User: The target is the PX domain of Saccharomyces cerevisiae Sorting nexin-41.

Target sequence: VSLSMSTTATISKFTPHDMNGTQQIQIIDAGDFKDPWGKHAIGYVILYENNKIIRRYSEFHSLRQSLTRLLPTIIIPPIPSKHSLLKYIWSPINAANDSKIISTRKKMLNSFLSNCLNIQEISNDIVFQKFLNPEFNW

Starting nanobody, numbered sequentially: QLQLVESGGGLVQAGGSMRLSCAASGSVFDQSNGWHRQAPGKQRELVAAILDDVTIYDDSVKGRFTISRDNTKNTVYLQMNSLKVEDTAVYYCARAELGVNSLRIYWGQGTQVTVSS

Backbone model:
Amino acid sequence: VSLSMSTTATISKFTPHDMNGTQQIQIIDAGDFKDPWGKHAIGYVILYENNKIIRRYSEFHSLRQSLTRLLPTIIIPPIPSKHSLLKYIWSPINAANDSKIISTRKKMLNSFLSNCLNIQEISNDIVFQKFLNPEFNW
Amino acid sequence: QLQLVESGGGLVQAGGSMRLSCAASGSVFDQSNGWHRQAPGKQRELVAAILDDVTIYDDSVKGRFTISRDNTKNTVYLQMNSLKVEDTAVYYCARAELGVNSLRIYWGQGTQVTVSS
Repeated sequence: VSLSMSTTATISKFTPHDMNGTQQIQIIDAGDFKDPWGKHAIGYVILYENNKIIRRYSEFHSLRQSLTRLLPTIIIPPIPSKHSLLKYIWSPINAANDSKIISTRKKMLNSFLSNCLNIQEISNDIVFQKFLNPEFNW
Repeated sequence: QLQLVESGGGLVQAGGSMRLSCAASGSVFDQSNGWHRQAPGKQRELVAAILDDVTIYDDSVKGRFTISRDNTKNTVYLQMNSLKVEDTAVYYCARAELGVNSLRIYWGQGTQVTVSS
């Protein structure tokens, strides 16, 4: 699946109404996206409050850095390091198990978002709210 | 269709330097790139890899080899300095691309690097 990554990227609503106010956050897809300059990149499709939001790993990293700086007394949930991901991608074991790499990365990023939502100081922070805003150009 | 084309290999004296290039044609994915090598009688092994600004290297080349990427040219480089006879191998560039529930690795055809004493 190929999606465009831009400030005006199309975000489809999932359904008219999700679960009775118990909306969860989930990374439902990862795929090729083309930015306005024609560069292809892999993005993660986040389903949150009836919106699909597309973010790259580097944007998750940037978010975590910002939250760490803005909320110095809060332990910010971890994300997979770029180094550990790079090791997983090119490991001899992973040459046979590429689906585990994708699943693990998606699971860890999903856990990061879920844990952030459960920490009130983070979920109320304007930077976190902008990250999950489909209209915001991160 | 994505194709990876290596260039820059050849014969070099020990202690010398060489730069390998890997250009992609067709559709481009901004994921991870790597260089592997296979010496005669040995298994193919990772030499260096890059993801964004993060790199990893095999211990045998650390401090001598540098992987870099020019995204405007969709080209990955391997700068090899202080070459040793044991660096003699066929060098392959590779690109790892993520799809929905999959990881695809694309391989180039390889370029021979021969280091003579």

Reply: All structures and binding effects here are computed predictions, not measurements.

User: What do the binder substitutions I56->Q and V100->F do?

Reply: Predicted affinity is about unchanged, so the starting design remains the current lead. In CDR2, Q56 gives up isoleucine's contact with target H83 but hydrogen bonds to the target's K87 backbone. In CDR3, the larger F100 extends from target A30 to D29 and G31. Gains and losses may cancel.

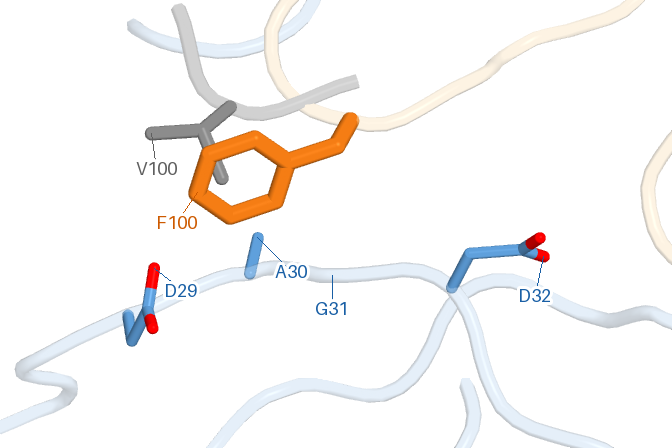
V100->F beside target D29, A30, G31 and D32, with the old side chain gray, the new one orange and target residues blue. In every panel, a dashed line is a polar contact in that particular model; the description keeps to bonds found in a majority of the models.

User: What about S32->M and G99->S?

Reply: This variant is less likely to bind, by the model, and is dropped. In CDR1, S32 sits against target I89 and W90 and hydrogen bonds to the latter, while G99 in CDR3 grazes target I102. The variant cannot be placed reliably, but methionine plausibly loses that bond and crowds the tryptophan.

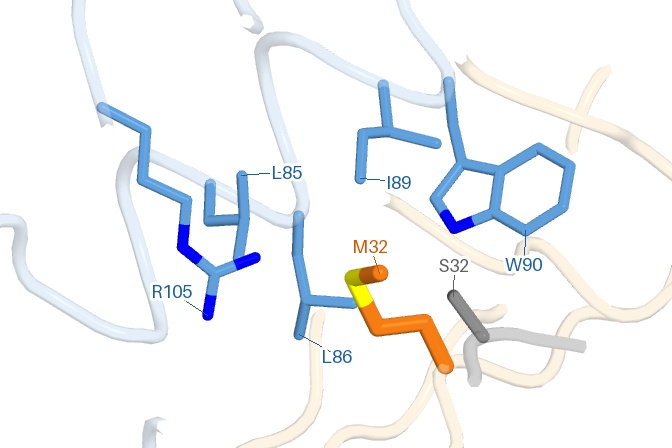
S32->M near target L85, L86, I89 and W90.

User: And A49->Y, V54->W and L103->F?

Reply: Predicted affinity is far lower, and the current lead stays. Binder A49 lies against target L86 and W90, binder V54 against target K82 and H83, and binder L103 against target D98. Aromatic rings may not fit, though without a dependable structure no single substitution can be blamed.

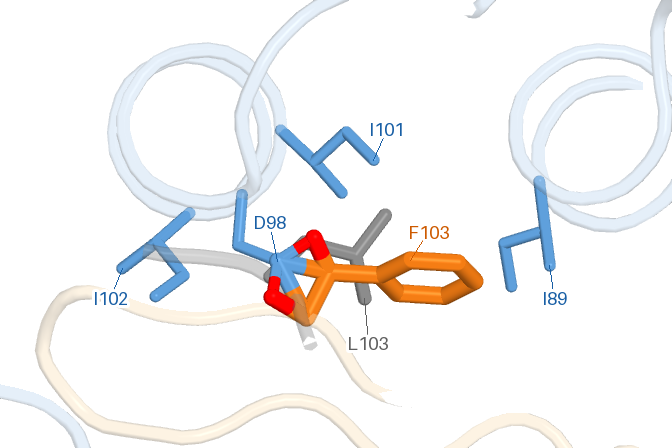
L103->F near target I89, D98, I101 and I102.

User: How do A49->I and I50->W fare in CDR2?

Reply: The model makes binding less likely, so neither is kept. Binder A49 nestles against target L86 and W90, whereas binder I50 only brushes that leucine. The new arrangement is uncertain; branched isoleucine may need more room than alanine leaves.

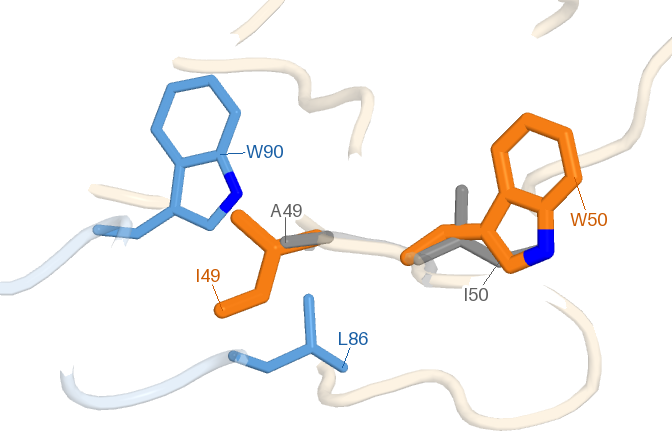
A49->I and I50->W beside target L86 and W90.

User: What happens with Q31->Y and L103->I?

Reply: Predicted affinity holds about level, and the current lead stands. Binder Q31 skims target I42, while Y31 finds no consistent partner. Binder I103 trades contact and a backbone hydrogen bond with target D98 for the hydrophobic target residues Y88, I89 and I101. Binder D53 also loses its salt bridge to target K82, perhaps offsetting any gain.

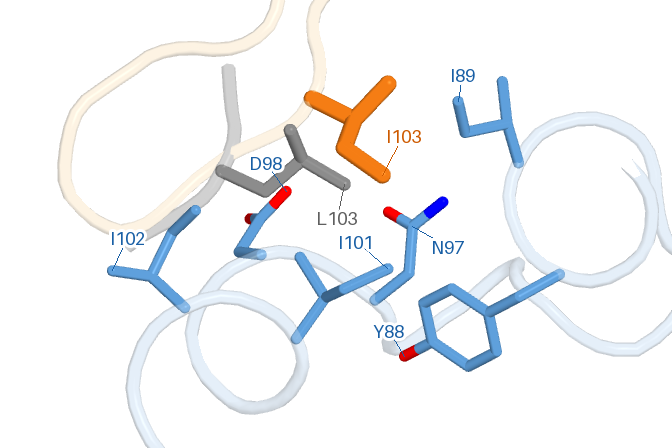
L103->I among target Y88, I89, D98 and I101.

User: What about N33->V, A49->W and I105->V?

Reply: Binding is far less likely, by the model, and the variant is discarded. All three original residues border target W90, binder N33 only lightly. No trustworthy structure emerges, but tryptophan at binder position 49 may overfill the space around that ring.

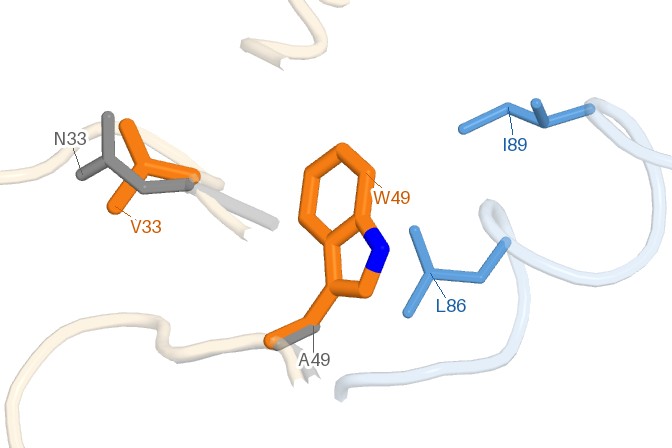
A49->W and N33->V near target L86 and I89, with the old binder overlaid on the new pose.

User: And D30->I with N101->R?

Reply: Predicted affinity is far higher, making this the current lead. Binder D30 rests on target A41, whereas I30 just grazes target I42. Binder R101 turns a faint contact with target S99 into a backbone-to-backbone hydrogen bond, and binder L98 gains target L85. That bond does not use arginine's charge, so a better-seated CDR3 may help, as may removing a carboxylate beside nonpolar residues. Neither substitution is tested alone.

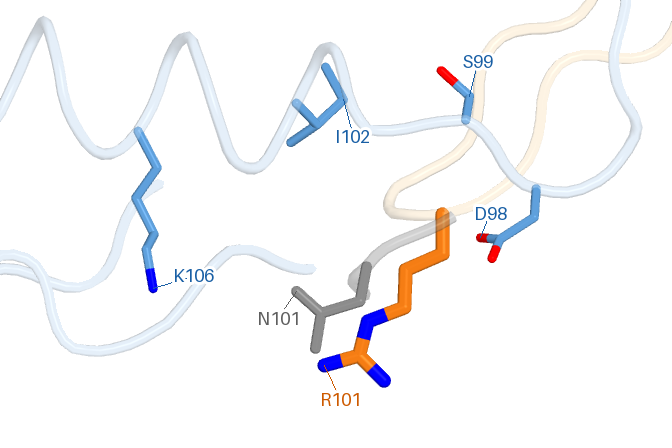
N101->R near target D98, S99, I102 and K106.

User: What do I56->L and A94->L do?

Reply: They give far lower predicted affinity and are dropped. Binder I56 lies along target H83, L86 and K87, and binder A94 meets target W90. The new contacts are unresolved, but leucine may crowd the tryptophan or fit the helix less well than isoleucine.

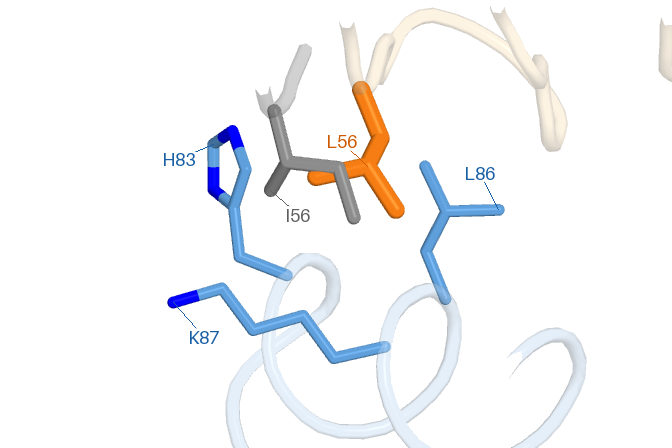
I56->L beside target H83, L86 and K87.

User: How about V28->N and G99->T?

Reply: Predicted affinity is slightly higher, and both join the current lead. Binder position 28 moves from brushing target H40 to resting on target K34, while binder T99 adds only glancing contacts. The backbones of binder I30 and V100 gain hydrogen bonds to target H40 and D32, respectively, which may just outweigh losing binder D53's salt bridge to target K82.

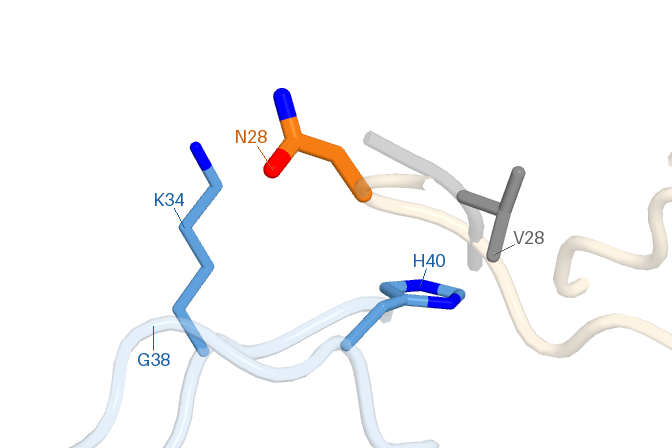
V28->N near target K34, G38 and H40.

User: What follows from Q31->H, N33->D and I105->H?

Reply: This variant is more likely to bind, by the model, and becomes the current lead. Binder H105 keeps isoleucine's contact with target W90 and adds a hydrogen bond to the target's I89 backbone, as suits a polar ring. Binder positions 31 and 33 still make little or no contact, while binder N28 leaves target K34 to pair backbones with target H40. Binder H105 is a plausible contributor, but its effect is not isolated.

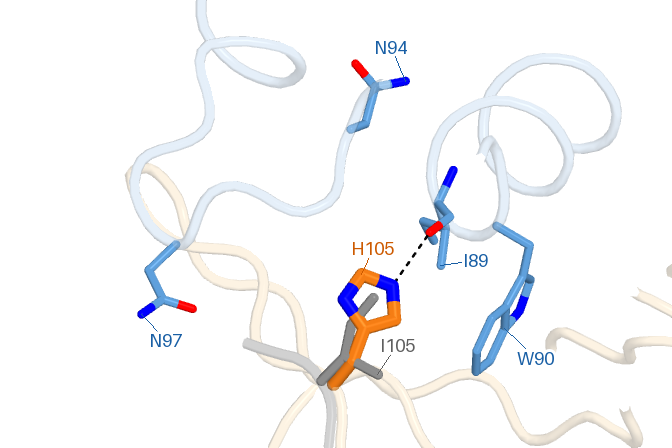
I105->H beside target I89, W90, N94 and N97.

User: And A49->Y with A94->L?

Reply: Predicted affinity is far lower, so both alanines stay. Each touches target W90. Although the variant has no reliable placement, crowding would be consistent with every variant that enlarges either residue.

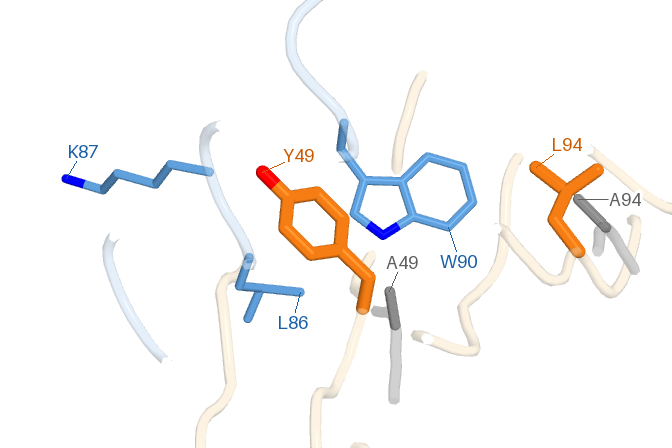
A49->Y and A94->L near target L86, K87 and W90.

User: What about I30->N, T99->K and S102->G?

Reply: The model rates binding far less likely, and none is kept. In the current lead, I30 lies against target H40, A41 and I42; N30 retains a backbone bond to the histidine but packs only against the alanine. Binder K99 loses threonine's contact with target H40, and binder position 102 stays peripheral. Reduced packing along this target strand may explain the drop, despite new contacts elsewhere.

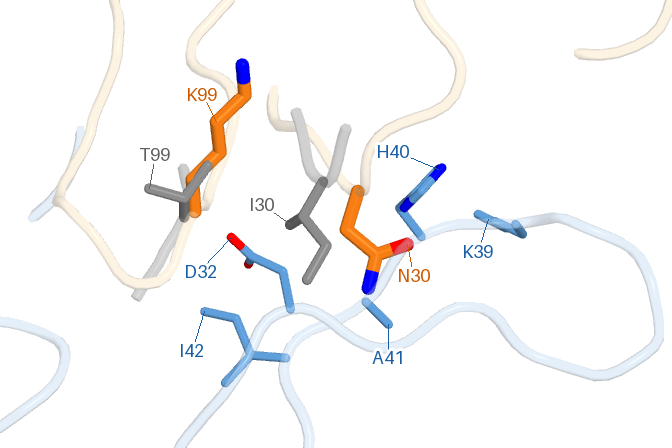
I30->N and T99->K near target D32, H40, A41 and I42.

User: How do N28->E and S102->N fare?

Reply: Predicted affinity is essentially the same, and the current lead is retained. Binder E28 preserves the backbone pairing with target H40, which need not depend on the side chain. Binder N102, like serine, only skims target N97.

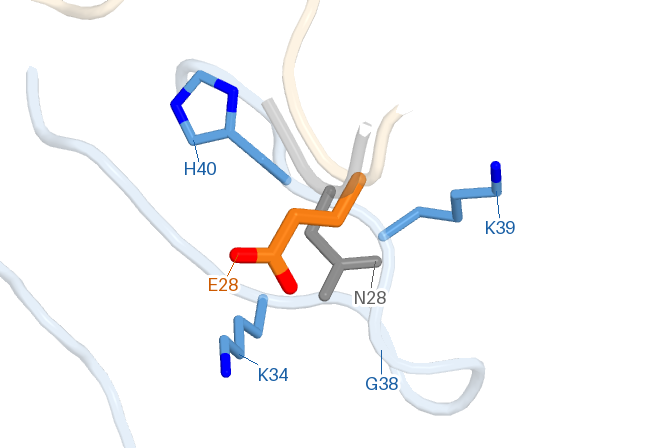
N28->E near target K34, G38, K39 and H40.

User: What happens with R101->H and L103->Y?

Reply: Predicted affinity is far lower, so neither carries forward. Binder R101 and L103 pair backbones with target S99 and N97, respectively. Their replacements instead hydrogen bond to target S4 and the target's N94 backbone, and binder I30 loses its hold on target H40. The rings may shift CDR3 out of register, disturbing CDR1 too.

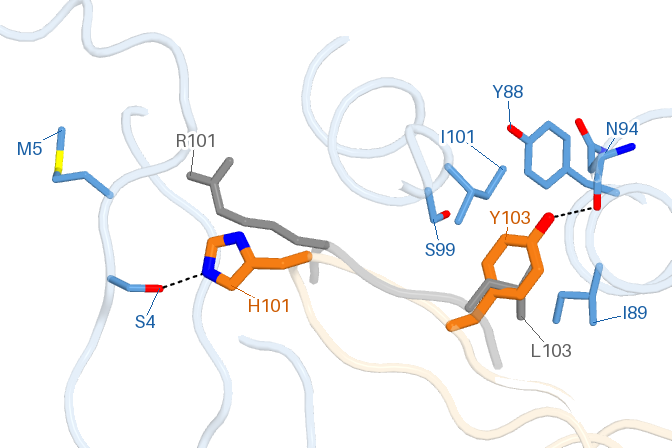
L103->Y and R101->H near target S4, Y88, N94 and S99.

User: And F29->H with I30->K?

Reply: This pair is less likely to bind, by the model, and is set aside. Binder F29 and I30 both lean on target H40, whereas their replacements make only faint contacts elsewhere. The backbone bonds to that histidine disappear, and binder D52 switches its salt bridge from target K82 to K39. Hydrophobic side chains here may help seat CDR1.

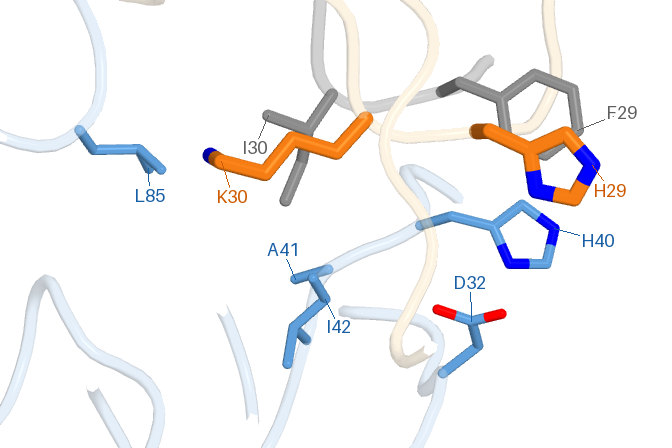
I30->K and F29->H near target D32, H40, I42 and L85.

User: Which design is best overall?

Reply: It is the current lead, carrying V28->N, D30->I, Q31->H, N33->D, G99->T, N101->R and I105->H, with far higher predicted affinity than the start.

Its sequence: QLQLVESGGGLVQAGGSMRLSCAASGSNFIHSDGWHRQAPGKQRELVAAILDDVTIYDDSVKGRFTISRDNTKNTVYLQMNSLKVEDTAVYYCARAELTVRSLRHYWGQGTQVTVSS

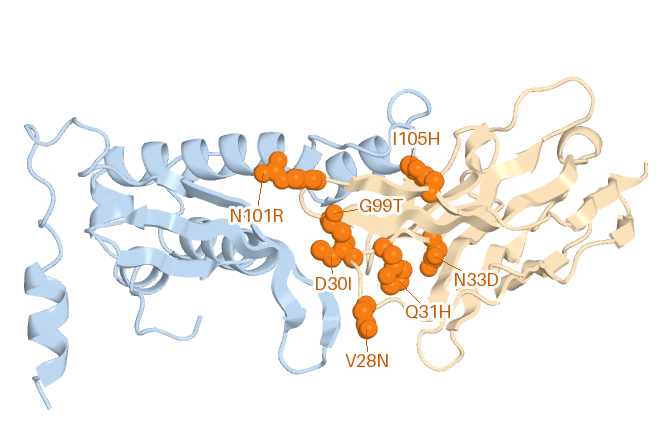
The whole final complex, with the target pale blue, the binder pale orange and side chains that differ from the start as orange spheres.

User: What does this target want from a binder?

Reply: The predictions favor a close fit around target W90: small binder residues at S32, A49, A94 and A96, framework H36 and L46 alongside, and H105 offering both a ring and a hydrogen bond. Nearby, hydrophobic binder L51, V54 and I56 cover the target helix around L86, while acidic binder D52 pairs with target K82.

They also favor backbone hydrogen bonds from binder N28 and I30 to target H40, supported by hydrophobic binder F29 and I30, and from binder R101 and L103 to target S99 and N97. Binder positions 28, 31 and 102 appear tolerant of the side chains tried, apart from G102, whose effect is unclear.

Because substitutions come in groups, individual preferences remain inferences. The predictions argue against bulk at binder positions 32, 49 and 94, polar or charged residues at 30, and placing rings at 101 and 103 together.